# Recognition of an Hpt domain by a helical minibinder

The target was an Hpt domain-containing protein from Betaproteobacteria: MTDLADFEAKLKLLNAAYIADLPDRLQQIEQEWGQWPLDAWDDERFQTLHRMVHSLTGSGKTFGFALLSEVARTLEEYLKSLAQAKSVPGEEQRKRIKILLENLHQAIRQG

The starting binder had 74 residues: LSPFLEGLLVFLRPAYPAWMAEVEEEAEEIEEALGEEGEEIIEEKRASEESSFLFGAGDIYALAQRVDAAQAAQ

Computed backbone of the complex, before any changes:
């Protein structure tokens, strides 16, 4: 195989591995969100969750998964707005995040 | 460094300026809509997008290392 053809074949394998890993990435994100405290701002929880979503925004765009990247970007920007205000998520904020996570799940399932 | 990983770095290198060019297009839209008030928003957007690209590229590279190792072990 030529160097270019060999690279492209392995890039396809990498793309397939990325897609296969997405459900696990979503599960990790949802698990981290489930650990957020209801009564106090926890900056380390924010940083951890934001980093997971931030990375997904980047990798999704790099691999051309536009919907995935846009939903992830919306979620991370919302989290950043809460962090800037040190705002413990109330009921409405938790509903918004839940909707964004459902949208993220849908984007991953549609591939 | 394997040829695949070297190629991936070469593949990702031009992706950064292309990504940031898109960010600059969005920055122009923000400036048109908000004028001077948009400058802080634009600067934060630039920093965030650069970071997102770098973290995403890091995850891709780590995954590529795993794929490459699996191929070598077959």
């Amino acid at each position: 195989m030529t160097d270019l053809a060999d690279f492209e074949a392995k890039l396809k394998l990498l793309n397939a591995a990325y897609i296969a890993d997405l459900p696990d990435r979503l599960q990790q994100i949802e698990q981290e969100w489930g650990q957020w405290p209801l009564d106090a701002w926890d900056d380390e929880r924010f940083q951890t969750l934001h980093r997971m979503v931030h990375s997904l925004t980047g990798s999704g765009k790099t691999f051309g998964f536009a919907l995935l990247s846009e939903v992830a970007r919306t979620l991370e920007e919302y989290l950043k707005s809460l962090a800037q205000a040190k705002s413990v998520p109330g009921e409405e904020q938790r509903k918004r995040i839940k909707i964004l996570l459902e949208n993220l799940h849908q984007a991953i399932r549609q591939g | 460094l394997s040829p695949f990983l070297e190629g991936l770095l070469v593949f990702l290198r031009p992706a950064y300026p292309a990504w940031m060019a898109e960010v600059e297009e969005e920055a122009e839209e923000i400036e048109e809509a908000l004028g001077e008030e948009g400058e802080e928003i634009i600067e934060e957007k630039r920093a965030s997008e650069e970071s997102s690209f770098l973290f995403g590229a890091g995850d891709i590279y780590a995954l590529a290392q795993r794929v490459d190792a699996a191929q070598a072990a077959q």

The site lay on the target's helices, running from a hydrophobic patch (Phe7, Leu11, Leu14) past His54, Ser55 and Gly58 to the basic Lys61, Arg73 and Lys80. Both binder helices faced it. All structures and binding outcomes described here were computer predictions, not measurements.

Each design was made from and compared with the best so far, called the parent. Mutated residues are always the binder's, and their partners the target's.

## Helix 2 opposite Arg73 and His54

The first design put proline in place of Lys45, which sat near the like-charged target Arg73. The mutation appeared highly detrimental to predicted binding, and no reliable pose emerged. Proline lacks a backbone hydrogen-bond donor and probably disrupted helix 2, outweighing any relief of repulsion.

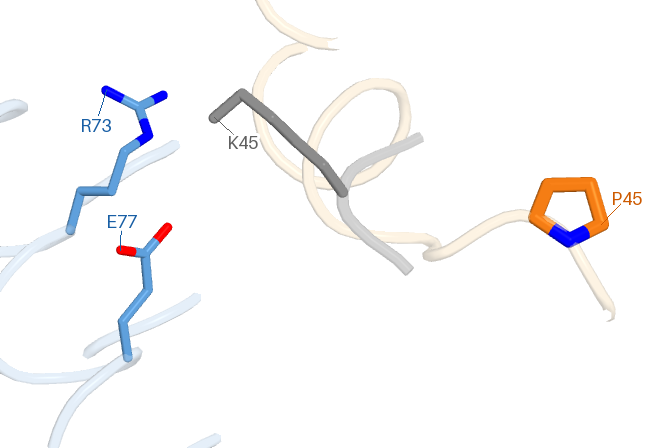
Proline in place of Lys45, overlaid on the parent's pose near target Arg73 and Glu77, with the old side chain gray, the new one orange and target residues blue. Dashes in these pictures mark polar contacts in a single prediction; the discussion ignores those that don't recur across predictions.

Next came isoleucine in place of Phe55, which packed against target His54 and Ser55. Versus the parent, this design was predicted to bind worse, and its placement was uncertain. A short, branched side chain presumably could not cover the histidine as a flat ring did.

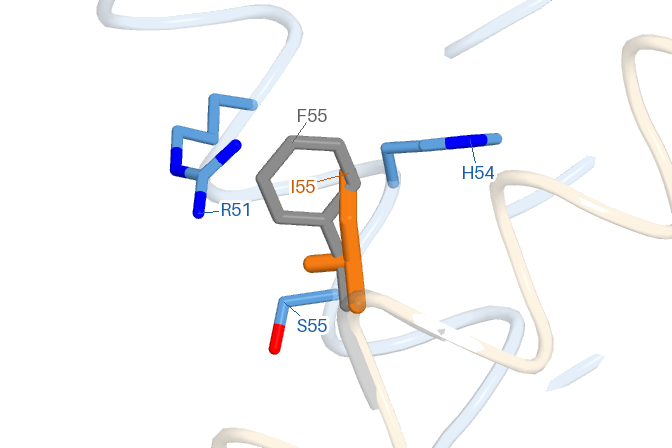
Isoleucine in place of Phe55, with target Arg51, His54 and Ser55.

## The hydrophobic patch and its borders

Tyrosine in place of Phe4 was paired with glutamate in place of Phe11. Both rings had touched target Phe7, with Phe4 also reaching Lys10 and Leu14, and Phe11 reaching Leu11. Predicted affinity was severely compromised, with no dependable pose. Burying a charge against nonpolar residues was a likely cost, though the hydroxyl may have contributed.

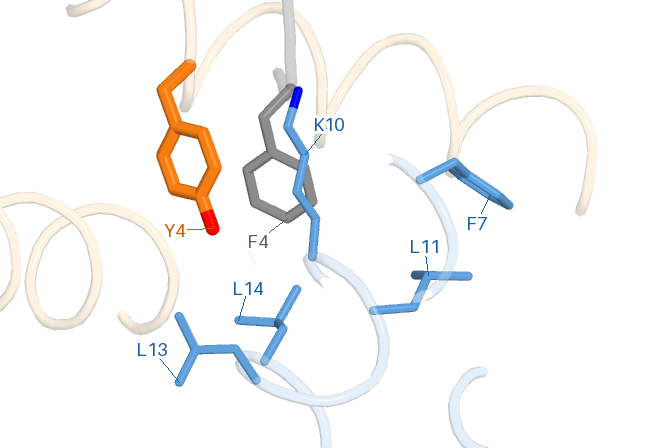
Tyrosine in place of Phe4, with target Phe7, Lys10 and Leu14.

Another design had tyrosine in place of Gly7, isoleucine in place of Phe11 and aspartate in place of Glu22. Gly7 had grazed target Phe7, and Glu22 had formed a salt bridge with Lys61. The combination appeared detrimental to modelled binding. Tyr7 covered Leu4, Phe7 and Leu11, binder Pro3 reached Phe7, and Asp22 kept the bridge, but Ile11 retained only Leu11. Added contacts thus did not guarantee a better prediction.

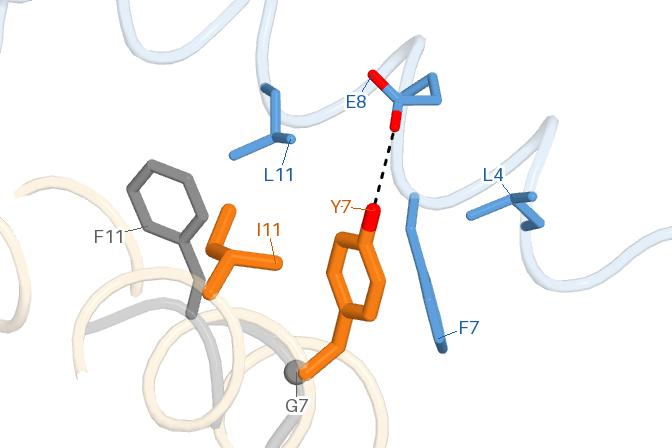
Tyrosine in place of Gly7 and isoleucine in place of Phe11, with target Leu4, Phe7 and Leu11.

Tyrosine in place of Glu22, the partner of target Lys61, came with methionine in place of Val67, which rested on Leu14. Weaker binding than the parent's was predicted. Tyr22 only brushed Lys61, while Met67 touched Leu13 and Leu14 and binder Gln71 lost Leu13. The missing salt bridge was a plausible cause.

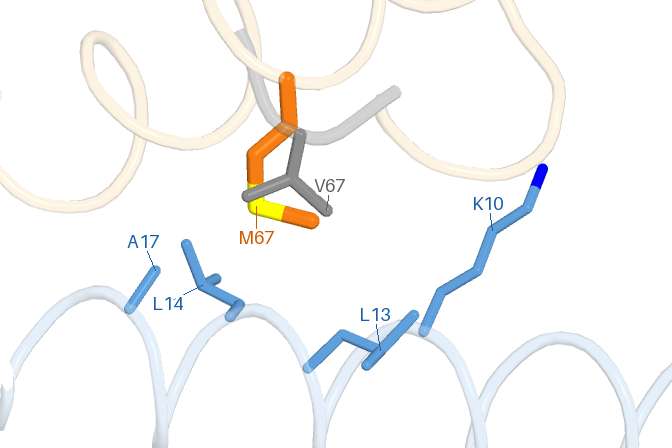
Methionine in place of Val67, with target Leu13 and Leu14.

The following design carried histidine in place of Phe11, glutamine in place of Asp59 and arginine in place of Ile60. Phe11 had lain on the hydrophobic patch, Asp59 had bonded to target Arg25 and Ser55, and Ile60 had packed against Ser59, Thr62 and Phe63. Expected affinity fell sharply, and the binder could not be placed confidently. Losing a charge pair or making either packing residue polar could have been responsible.

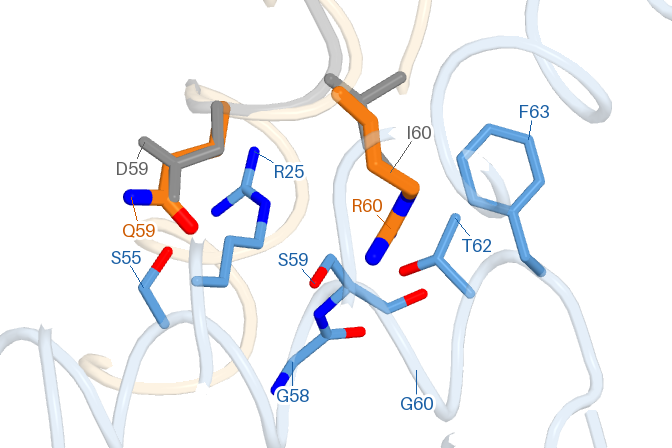
Arginine in place of Ile60 and glutamine in place of Asp59, overlaid on the parent's pose near target Arg25, Ser55 and Phe63.

## From His54 to the basic edge

Tyrosine in place of Phe55, beside target His54 and Ser55, accompanied methionine in place of Ile60, beside Ser59, Thr62 and Phe63. The pair appeared inconsequential for predicted binding, and the parent was retained. Tyr55 packed against Arg51 and His54, and Met60 against Leu14, Thr62 and Phe63. Preserving aromatic and hydrophobic character seemed sufficient here.

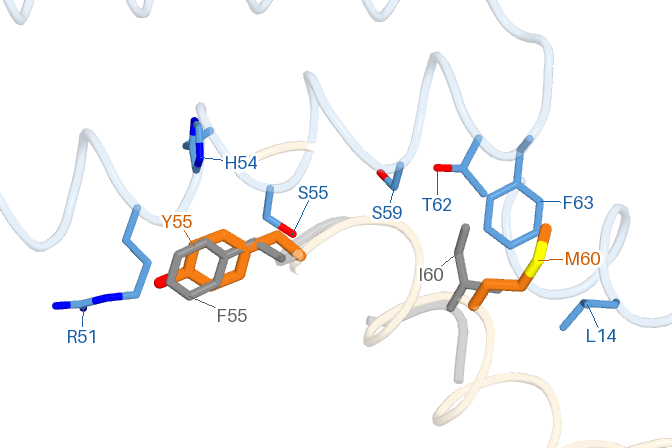
Methionine in place of Ile60 and tyrosine in place of Phe55, with target Leu14, His54 and Phe63.

Methionine in place of Glu44, alanine in place of Ser51 and leucine in place of Phe53 were tried together. Glu44 had bonded to target Lys80 and Gln84, Ser51 had hydrogen-bonded to His54, and Phe53 had skimmed Thr62. Versus the parent, the design was predicted to bind far worse, without a credible pose. The loss of polar groups at 44 and 51 may have mattered.

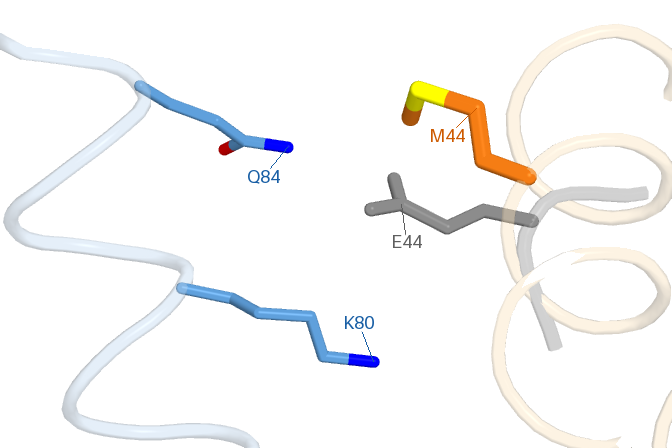
Methionine in place of Glu44, with target Lys80 and Gln84.

Tyrosine in place of Trp19, which lay against target Gly58 and Lys61, was combined with alanine in place of Ser52, which hydrogen-bonded to His54 and Gly58. Predicted affinity improved, and this design became the parent. Tyr19 kept the tryptophan's partners, and binder Glu22 gained packing against Lys61. Ala52 kept a backbone hydrogen bond to His54 and packed against it and Thr57. A smaller ring or helix-favoring alanine may have improved the fit, but neither was tested alone.

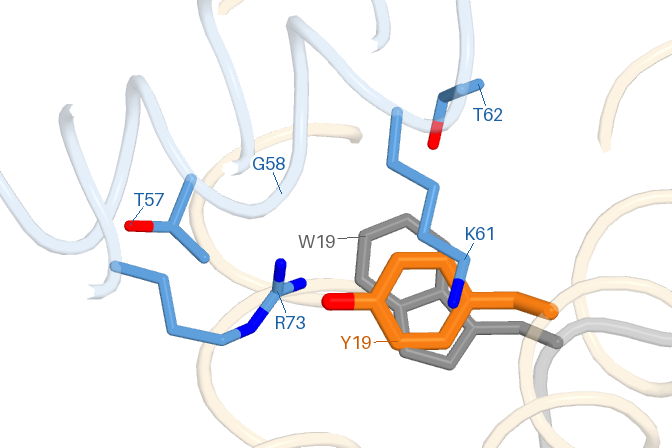
Tyrosine in place of Trp19, with target Gly58 and Lys61.

Leucine in place of Glu49, salt-bridged to target Arg73, came with histidine in place of Phe53, which grazed Gly58 and Thr62. These mutations appeared detrimental to computed binding. Leu49 packed against Arg73, and His53 remained marginal. Binder Glu22 and Glu26 now paired with Arg73, but Glu22 lost its packing on Lys61, so the substitute bridges perhaps compensated poorly.

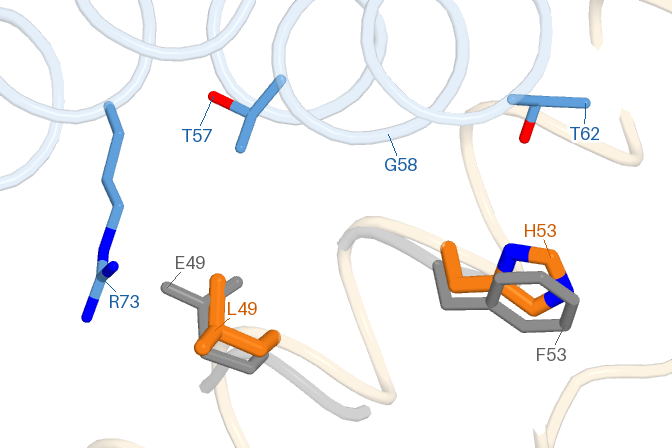
Leucine in place of Glu49 and histidine in place of Phe53, with target Gly58, Thr62 and Arg73.

## Central contacts and outlying positions

Alanine in place of Gly7 changed a residue that scarcely reached target Phe7. This design was predicted to bind better than the parent and replaced it. Ala7 packed against Phe7 and Lys10, and binder Pro3 also met Lys10. In this background, a methyl group probably filled a small gap or steadied the helix.

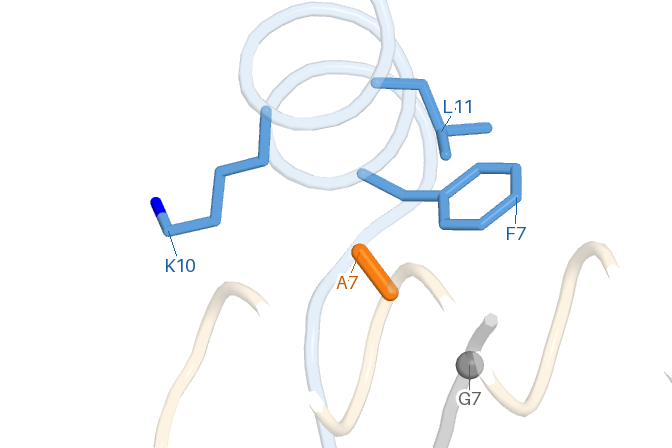
Alanine in place of Gly7, with target Phe7 and Lys10.

Aspartate in place of Glu6 and methionine in place of Glu26 accompanied leucine in place of Ala64. Glu6 had no lasting partner, Glu26 brushed target Lys61, and Ala64 touched Leu14. Modelled affinity was compromised. Asp6 and Met26 made no steady contact, Leu64 stayed on Leu14, and binder Leu63 gained Asp21. These contacts did not explain the decline.

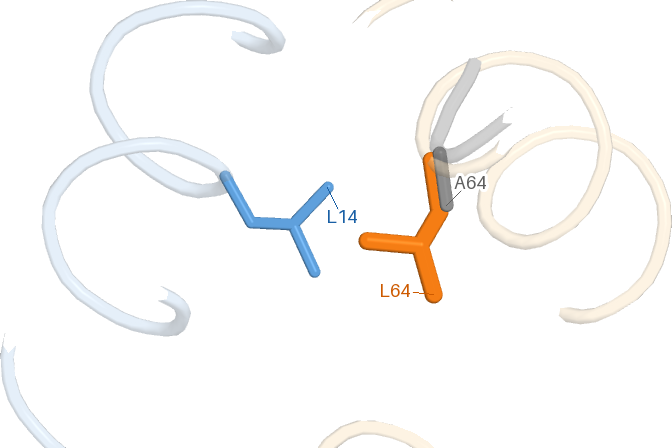
Leucine in place of Ala64, with target Leu14.

Tyrosine in place of Phe55, then touching target Arg51, His54 and Ser55, was paired with arginine in place of Ala64, on Leu14. The pair appeared strongly detrimental to predicted binding and gave no trustworthy pose. Because Tyr55 had been tolerated earlier, a bulky charge against Leu14 was the likelier cause.

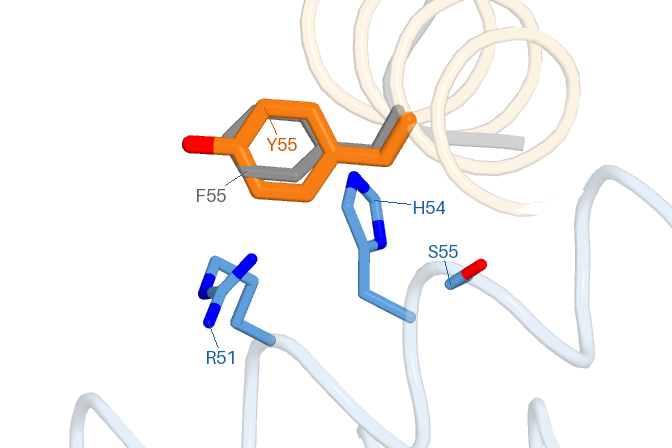
Tyrosine in place of Phe55, with target Arg51, His54 and Ser55.

Alanine in place of the binder's Gly58 altered a position without steady target contact. The design was predicted to bind about as well as the parent, which was kept. The added methyl found no partner either.

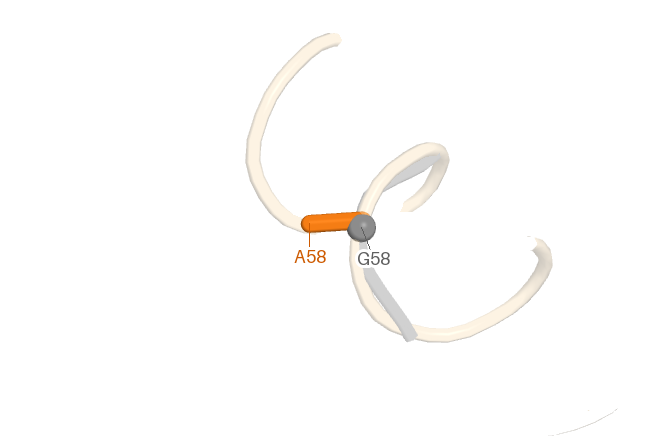
Alanine in place of binder Gly58, with no target residue near enough to draw.

Glutamate in place of Ala33 also changed a residue without a target partner. Expected affinity was essentially unaltered, and the parent stood. The new charge apparently lay too far away to matter.

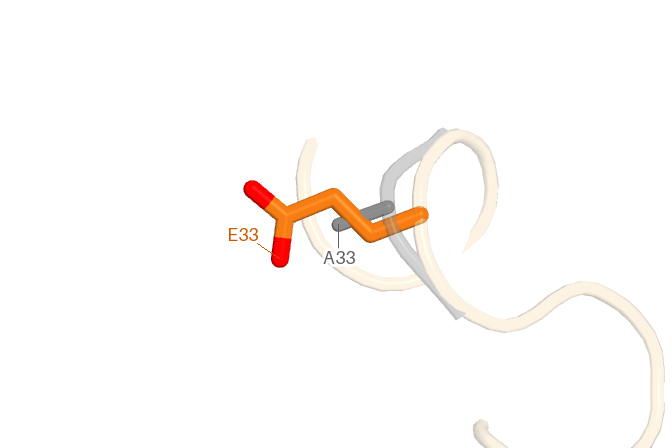
Glutamate in place of Ala33, with no target residue near enough to draw.

## Helix 1 and the middle of helix 2

Glycine in place of Ala7, which touched target Phe7 and Lys10, came with leucine in place of Pro14 and arginine in place of Pro17, neither a steady contact. The combination appeared beneficial to predicted binding and became the parent. Gly7 only grazed Phe7, and binder Leu14 and Arg17 had no lasting partners. Binder Phe4 gained Phe7 and Ile60 gained Thr62, while Pro3, Phe4 and Val10 lost Lys10, Leu13 and Phe7, respectively. Since alanine alone had helped, removing the prolines probably drove the gain, perhaps by regularizing helix 1.

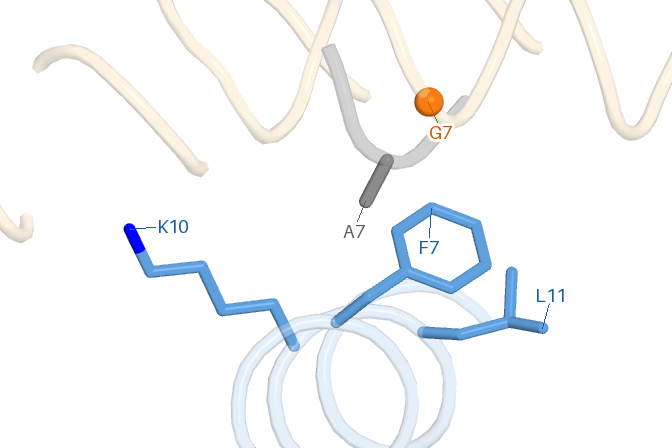
Glycine in place of Ala7, with target Phe7, Lys10 and Leu11.

Aspartate in place of Gly7, threonine in place of Gly56 and phenylalanine in place of Val67 enlarged lightly engaged residues. These had skimmed target Phe7, the Ser55 to Ser59 stretch, and Leu14 and Ala17, respectively. Versus the parent, far weaker binding was predicted, with no reliable pose. Crowding, or a charge beside Phe7, may have been responsible.

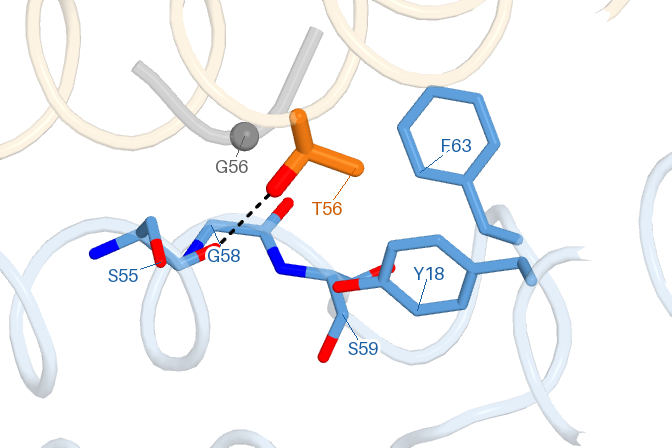
Threonine in place of Gly56, with target Ser55, Gly58 and Ser59.

Tyrosine in place of Phe55 was also combined with serine in place of Gly56 and isoleucine in place of Leu63. Phe55 had covered target Arg51, His54 and Ser55, Gly56 had grazed Gly58 and its neighbors, and Leu63 had packed against Leu14, Ala17 and Tyr18. Predicted affinity was compromised. Tyr55 and Ile63 kept those partners, although the backbone hydrogen bond to Ser55 disappeared, and Ser56 pressed on Gly58. Binder Leu12 and Phe53 reached Phe63, Tyr19 bonded to Arg73, Phe11 left Leu11, and Tyr19 and Glu22 lost packing on Lys61. Added bulk at 56 may have shifted the binder.

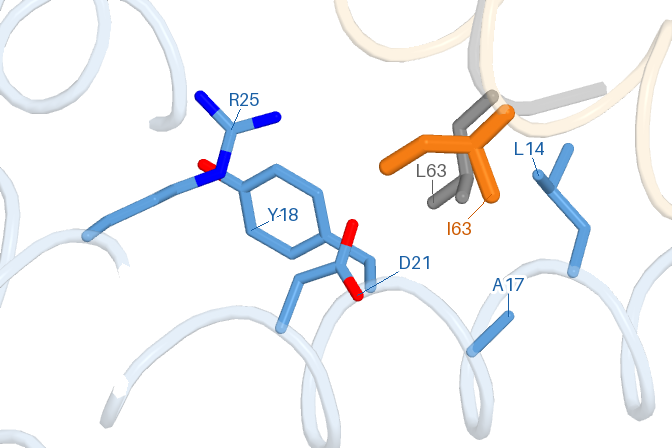
Isoleucine in place of Leu63, with target Leu14, Ala17 and Tyr18.

## What the site asks of a binder

The best design combined Leu14, Arg17, Tyr19 and Ala52. It had a confidently modelled interface and was predicted to bind far better than the starting binder: LSPFLEGLLVFLRLAYRAYMAEVEEEAEEIEEALGEEGEEIIEEKRASEESAFLFGAGDIYALAQRVDAAQAAQ

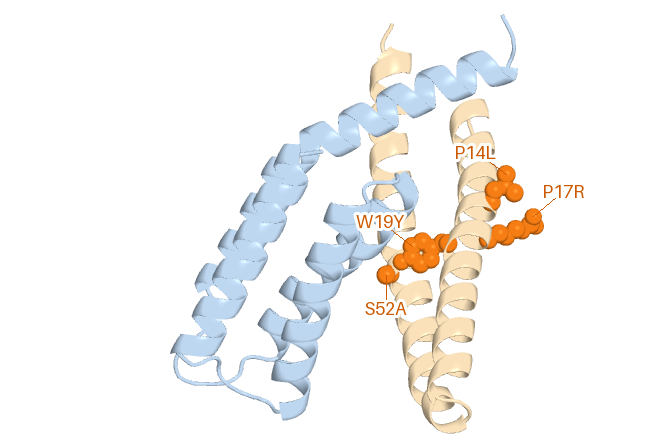
The final complex, with the target pale blue, the binder pale orange and side chains differing from the start as orange spheres.

The predictions favored nonpolar cover for target Phe7, Leu11 and Leu14, supplied by binder Phe4, Leu8, Phe11, Leu63 and a small Ala64. They favored an aromatic ring at 55 beside Ser51 and Ala52 at target His54, a hydrophobic residue at 60 against Phe63, and Tyr19 against Gly58 and Lys61. Acids at 22, 49 and 59 complemented target Lys61, Arg73 and Arg25.

They disfavored proline within the helices, charges against the hydrophobic patch, loss of salt bridges, and side chains at 56 or large ones at 7. Most of these preferences were inferred from combined mutations and remained tentative.